The target was a small CPxCG-related zinc finger protein, with the sequence: MSDHEELTTCEGCSKPIHNGDRYHRGGDVDLCEECAPDYLDLLVTPNSFTDADGGPLTAETAQAIFDEHIAAGGSAEDKMVSKP

The starting binder was a 125-residue nanobody: QVQLQESGGGLVQAGGSLRLSCAASGGTSSIILIGWFRQAPGKEREFVAASNWSTDFTYYADSVRGRFTISRDNAKNTVYLEMNSLKPEDTAVYYCAAIGGGRGNLRNDRFYNFWGQGTQVTVSS

Predicted complex (target, then binder):
Amino acid sequence: MSDHEELTTCEGCSKPIHNGDRYHRGGDVDLCEECAPDYLDLLVTPNSFTDADGGPLTAETAQAIFDEHIAAGGSAEDKMVSKP
Amino acid sequence: QVQLQESGGGLVQAGGSLRLSCAASGGTSSIILIGWFRQAPGKEREFVAASNWSTDFTYYADSVRGRFTISRDNAKNTVYLEMNSLKPEDTAVYYCAAIGGGRGNLRNDRFYNFWGQGTQVTVSS
Repeated sequence: MSDHEELTTCEGCSKPIHNGDRYHRGGDVDLCEECAPDYLDLLVTPNSFTDADGGPLTAETAQAIFDEHIAAGGSAEDKMVSKP
Repeated sequence: QVQLQESGGGLVQAGGSLRLSCAASGGTSSIILIGWFRQAPGKEREFVAASNWSTDFTYYADSVRGRFTISRDNAKNTVYLEMNSLKPEDTAVYYCAAIGGGRGNLRNDRFYNFWGQGTQVTVSS
């Protein structure tokens, strides 16, 4: 698969997402980096996200995920996207 | 179906204050987040402020932080935007908007499912 091959389409803006791009995949949607939620969005609406069992994320678990991200040197504005 | 109705817009001098209201009706138990966008003539609609429907979590666009305050009265299903230290640059149609589900960048208007008709705010110099 080439790095410029279209992989999917962003559900938010309809722009193509290419192989090798960082993007958010989850909750039956693909979102480009621009449309992807950040770690602040995680804290604002935890129940829009799901745990490993498919249930809505609790505020406590969302805060733990956020804190781990900050401890690893990240920022609240970082997008929740998959590694390339 | 959630319905949103804005009120409280008007003309105010720079440095003044104004309070907008947004009354929600219909299936309001489905609302996750509610807030405000604005659109000035010739500009794209931009995020202003939002509040989680069930908690006290709020957040603001940088351009209004410290000047605007979002609050809600759950007994009345109403959200308020208190606007202080108003500037001519705040002149816009202000829209109430709500999210009932889904995920994304919650400062992007495309993720909001329900919209009011807008109320005009004009700040004169």

Residues were numbered sequentially along each chain, without an antibody numbering scheme. All structures and effects on binding described here were computed estimates, and none was measured.

The site combined a helical stretch of the target, bearing Leu40, Asp41, Leu43 and Val44, with nearby strands and loops. The nanobody's CDR1 and CDR2 lay against this stretch and the adjoining Thr45. CDR3 reached target Asp38 and Asp41, the surface around His24 and Phe49, and a patch formed by Gly12, Leu31 and Cys35. Each round altered the best design so far, termed the parent sequence.

In round 1, with the starting design as the baseline, Tyr59Asn lowered predicted affinity. The CDR2 tyrosine had rested against target Leu40, which a shorter, polar asparagine would probably cover less well. The variant could not be placed reliably on the target, so this remained an inference.

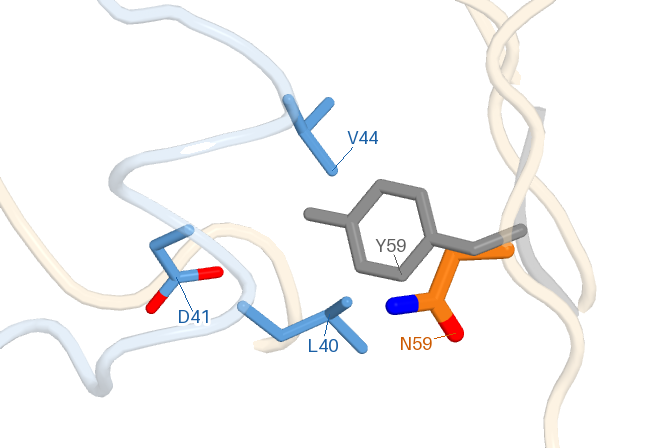
Tyr59Asn beside target Leu40, Asp41 and Val44, with the old side chain in gray, the new one in orange and target residues in blue. Each close-up shows one of several predicted models, with close polar atoms joined by dashes; the text goes by what most predictions agree on, which may be fewer bonds.

Round 2 combined Leu33Pro with Asn105Val, which left the parent sequence the better predicted binder. Leu33 in CDR1 had touched target Val44 and Thr45, and Asn105 in CDR3 had shared a backbone hydrogen bond with target Cys35. Proline and valine both restrict the backbone and may have distorted these loops, but no dependable complex emerged.

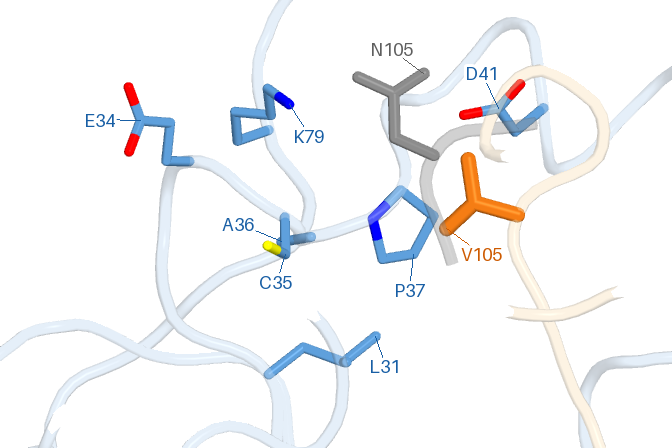
Asn105Val near target Glu34, Cys35 and Ala36.

In round 3, Leu33Lys with Arg103Gly gave a loss in computed affinity. Arg103 in CDR3 had hydrogen-bonded to target His24 and lain across Gly26, Val29 and Phe49. Glycine offered no side chain for that surface, although the binding mode was uncertain and the lysine may have contributed.

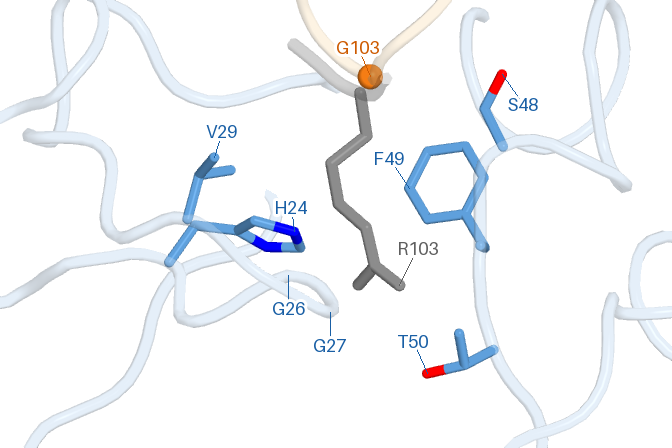
Arg103Gly near target His24, Gly26, Val29 and Phe49.

For the Arg103Tyr variant of round 4, predicted affinity stayed about level, and the parent sequence was retained. Tyrosine kept the hydrogen bond to target His24, added one to the Gly26 backbone and touched Pro37, Ser48 and Phe49, while binder Arg107 lost its salt bridge to target Asp41. A large hydrogen-bonding side chain thus seemed sufficient at position 103, even without a charge.

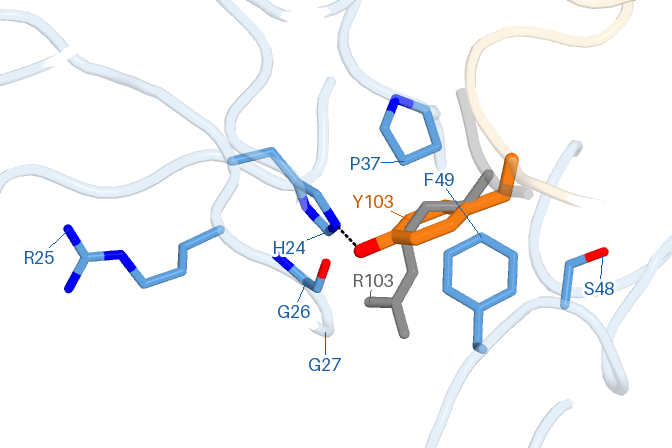
Arg103Tyr among target His24, Gly26, Pro37, Ser48 and Phe49.

Set against the parent sequence, the Arg107Lys variant of round 5 was a weaker predicted binder. This CDR3 arginine had formed salt bridges with target Asp38 and Asp41. Lysine preserved the charge, but its compact amine may have spanned the carboxylates less well than the broad guanidinium group. The modelled complex was too uncertain to confirm this.

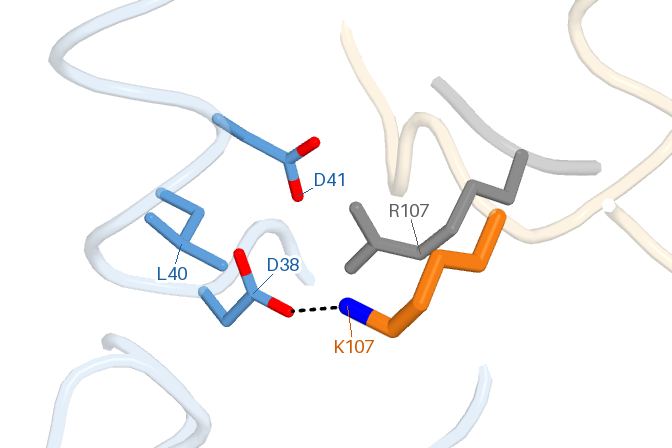
Arg107Lys beside target Asp38, Leu40 and Asp41.

In round 6, Thr58Ala behaved as an improved binder in the prediction and became the parent sequence. Neither residue at this CDR2 position made steady contact with the target, but the neighbouring binder Tyr59 gained a hydrogen bond to target Asp41. The benefit was presumably indirect, through a shift in the loop.

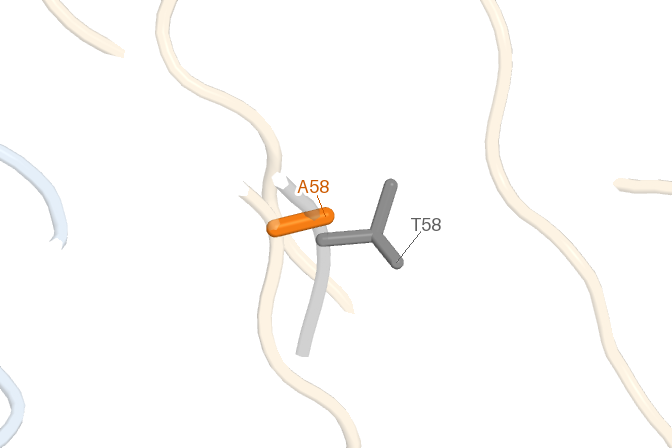
Thr58Ala, with no target residue near enough to be drawn.

Against this new baseline, Arg103Ile with Leu106Val lowered predicted affinity in round 7. Isoleucine still touched target His24 but could not hydrogen-bond to it, whereas Val106 kept its backbone bond to target Asp41. Binder Tyr59, Gly102 and Asn105 also lost hydrogen bonds, which a new one between binder Asn52 and target Asn47 apparently did not offset.

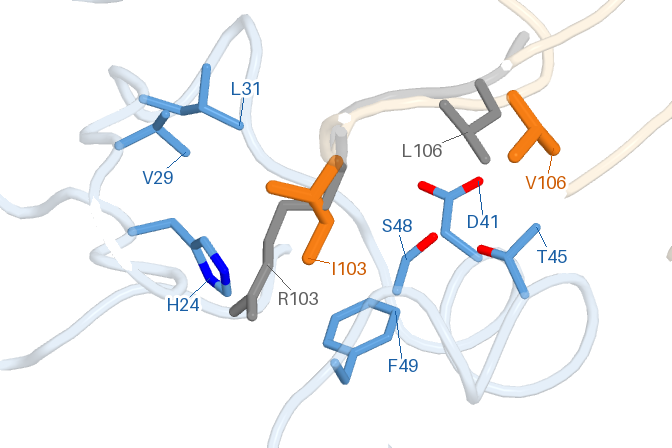
Arg103Ile and Leu106Val with target His24, Asp41, Thr45 and Phe49.

Round 8 paired Tyr59Asn with Phe111Gly, leaving the parent sequence by far the better predicted binder. Tyr59 had engaged target Leu40, Asp41 and Val44, and Phe111 in CDR3 had covered target Gly12, Leu31 and Cys35. No trustworthy arrangement was found, but the drop exceeded that of Tyr59Asn in the earlier background, suggesting that the phenyl ring mattered too.

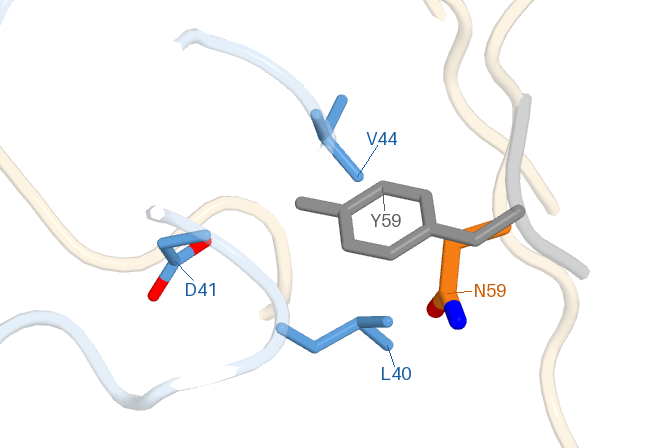
Tyr59Asn with target Leu40, Asp41 and Val44.

In round 9, Phe57Val with Tyr59Arg gave a large gain in computed affinity, and both substitutions were carried forward. Arg59 formed salt bridges with target Asp38 and Asp41 while still lying against Leu40, and binder Arg107 gave up its bridge to Asp41. The smaller Val57 kept contact with target Val44 but not Leu43. Binder Arg103 and Asn105 gained hydrogen bonds to the backbones of target Gly26 and Glu34, respectively. Arginine plausibly suited a site where acidic and nonpolar residues adjoin, although neither substitution was tested alone.

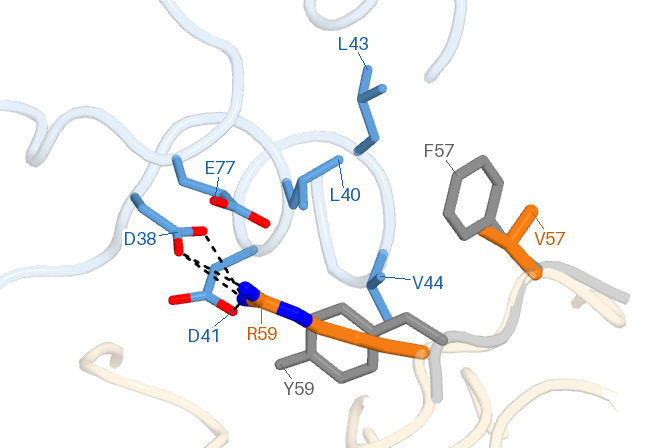
Tyr59Arg and Phe57Val beside target Asp38, Leu40, Asp41, Leu43 and Val44.

For the Ser54Asp and Asn105Ser variant of round 10, expected affinity stayed roughly level, and the pair was not adopted. Position 54 in CDR2 had no lasting target contact before or after. Ser105 lost the hydrogen bond to target Glu34 but kept the backbone pairing with Cys35, so the asparagine side chain appeared dispensable.

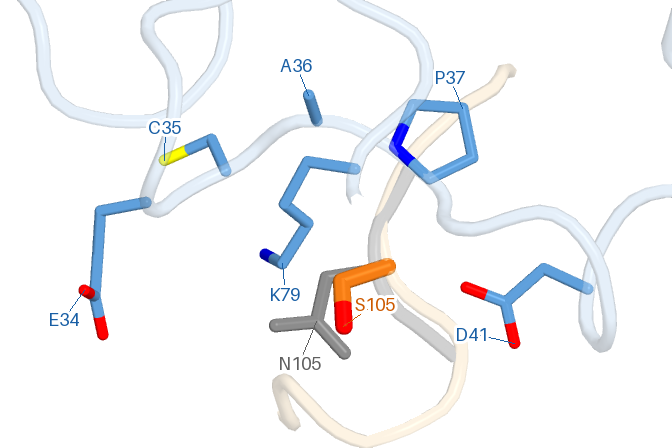
Asn105Ser near target Glu34 and Cys35.

Round 11 introduced Ala58Leu and Gly104Tyr, and this variant was a much weaker predicted binder than the parent sequence. Position 58 only grazed target Val44 with either side chain. Gly104 in CDR3 had sat close to target Leu31, Cys35 and Pro37. The tyrosine hydrogen-bonded to target Thr45 and Ser48, but binder Asn105 lost its hold on target Glu34 and Cys35, as though the added bulk had displaced the loop.

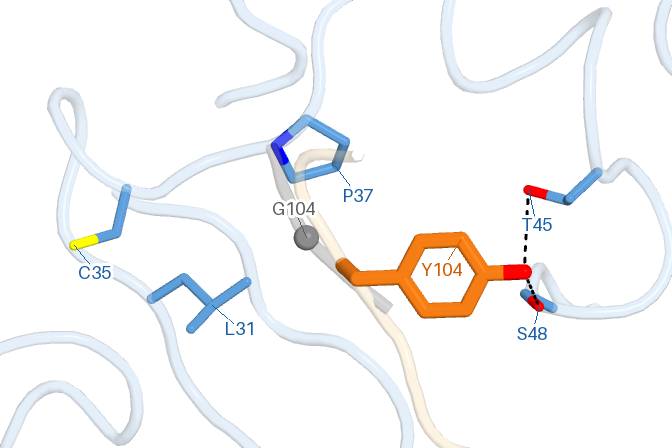
Gly104Tyr among target Leu31, Cys35, Pro37, Thr45 and Ser48.

In round 12, the Leu33Lys and Phe111Met variant was modelled as a compromised binder. Methionine kept contact with target Gly12 but left Leu31 and Cys35, which the aromatic ring had covered. Lys33 gained a hydrogen bond to target Ser48, while binder Ile32 came away from target Thr45. Poorer nonpolar packing was a plausible cause, though the two substitutions could not be separated.

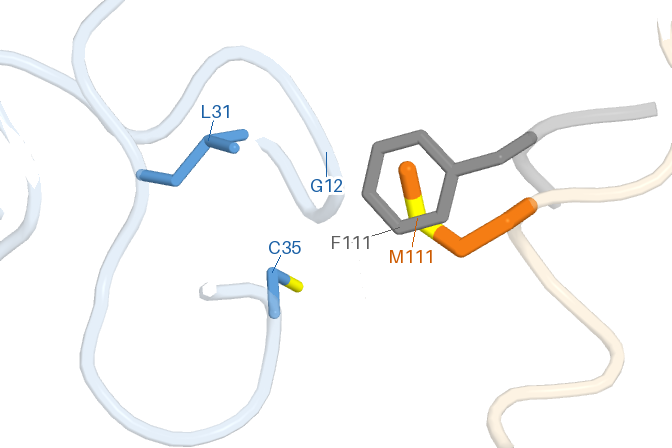
Phe111Met beside target Gly12, Leu31 and Cys35.

In round 13, Leu33Ala with Ala50Val raised predicted affinity above the baseline, and the variant became the parent sequence. Ala33 only brushed target Thr45, where leucine had made fuller contact. Val50 in CDR2 reached target Val44, which the alanine had not, and binder Val57 and Arg59 gained contacts with target Leu43 and Val44, respectively. Moving bulk from CDR1 to CDR2 may have seated the helix more snugly.

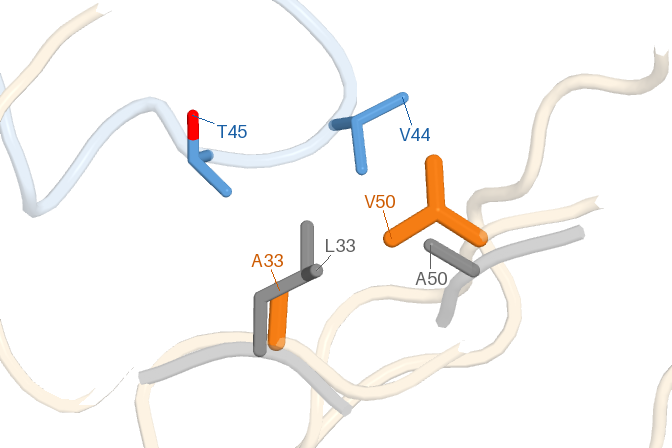
Leu33Ala and Ala50Val next to target Val44 and Thr45.

Round 14 combined Arg59Phe with Arg107Tyr, and the parent sequence remained much the better predicted binder. Phe59 touched only target Leu40, and Tyr107 made no persistent contact. The salt bridges to target Asp38 and Asp41 disappeared, suggesting that neutral rings at both positions could not satisfy this acidic patch.

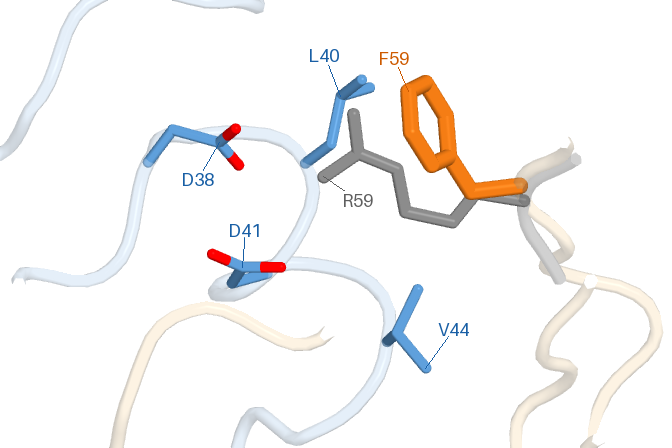
Arg59Phe with target Asp38, Leu40, Asp41 and Val44.

In round 15, Arg103Leu with Asn105Leu gave a loss in computed affinity. Leu103 lay against target Leu31, Pro37, Ser48 and Phe49 but lacked the arginine's hydrogen bonds to His24, Gly26 and Ser48. Leu105 kept the backbone bond to target Cys35 and touched Lys79, losing the bond to Glu34. Because that loss had been tolerated in round 10, position 103 was the likelier cause.

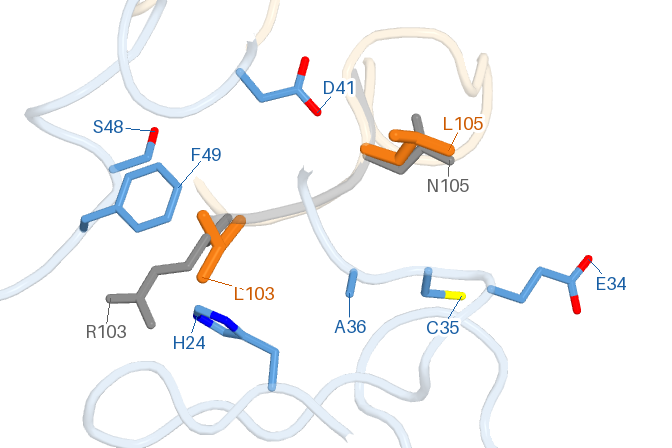
Arg103Leu and Asn105Leu near target His24, Glu34, Cys35, Ser48 and Phe49.

For the Arg59Tyr and Asn105Arg variant of round 16, predicted affinity stayed about level, so the parent sequence stood. Tyr59 replaced the arginine's salt bridges with a hydrogen bond to target Asp41. Arg105 retained the backbone bond to target Cys35 and bridged to Asp38, albeit near the like charge of Lys79, and binder Arg103 gained a salt bridge to target Asp28. These new ion pairs may have compensated for those lost.

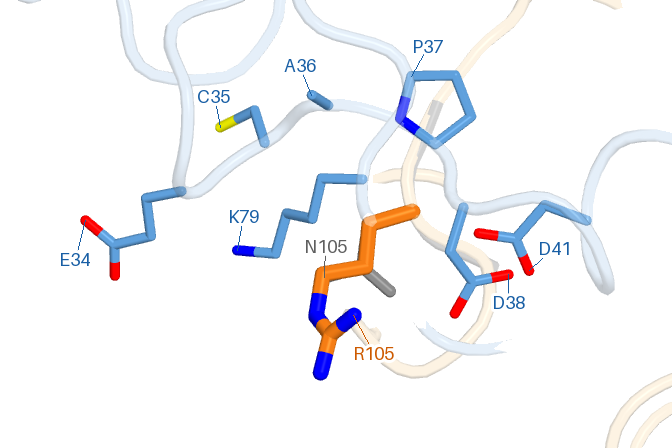
Asn105Arg among target Cys35, Asp38 and Lys79.

Set against the parent sequence, the Gly104Leu and Asn108Asp variant of round 17 was a far weaker predicted binder. Leu104 contacted target Leu31, Pro37, Ser48 and Phe49, largely the surface used by binder Arg103, which lost its hydrogen bonds to target His24 and Ser48. As in round 11, a side chain at position 104 seemed to disturb a neighbour. Binder position 108 stayed at the fringe of the interface, though its new negative charge may also have been unfavourable.

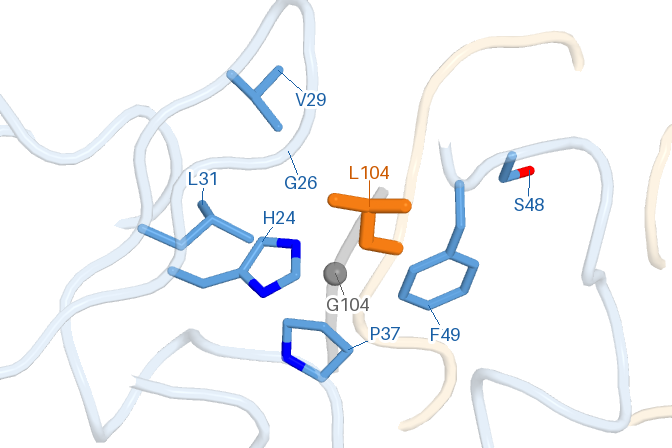
Gly104Leu among target His24, Leu31, Pro37, Ser48 and Phe49.

The best design overall came from round 13. It carried Leu33Ala, Ala50Val, Phe57Val, Thr58Ala and Tyr59Arg, had a confidently modelled interface, and was predicted to bind far better than the starting nanobody.

Its sequence was: QVQLQESGGGLVQAGGSLRLSCAASGGTSSIIAIGWFRQAPGKEREFVAVSNWSTDVARYADSVRGRFTISRDNAKNTVYLEMNSLKPEDTAVYYCAAIGGGRGNLRNDRFYNFWGQGTQVTVSS

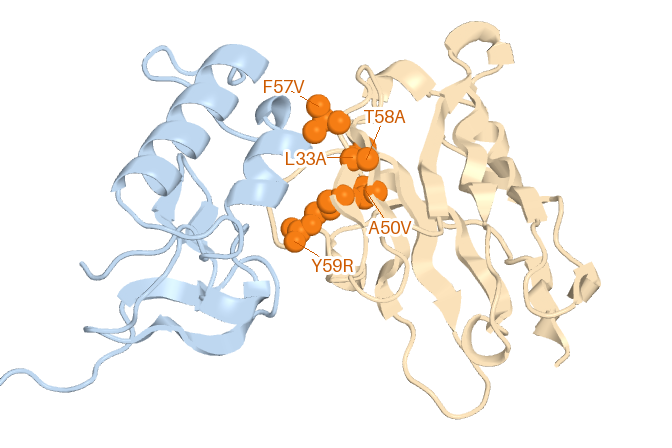
The whole final complex, with the target in pale blue, the binder in pale orange and side chains that differ from the start as orange spheres.

Taken together, the predictions favoured a binder that presented positive charge to target Asp38 and Asp41. Arginines at binder positions 59 and 107 served this purpose, and Tyr59 with Arg105 was a comparable alternative to Arg59. Around target Leu43 and Val44, they favoured compact nonpolar residues, with valines at binder positions 50 and 57 accompanied by alanines at 33 and 58. In CDR3, they favoured a large hydrogen-bonding residue at 103, either arginine or tyrosine, facing target His24, along with glycine at 104 and phenylalanine at 111 over target Leu31 and Cys35. Binder position 105 appeared more tolerant, provided its backbone stayed paired with target Cys35.

The predictions disfavoured asparagine at binder position 59 and lysine at 107, each tested alone. On the less direct evidence of paired substitutions, they also disfavoured bulk at 104, glycine or purely aliphatic residues at 103, proline or lysine at 33, loss of the ring at 111, and removal of both arginines facing the acidic patch.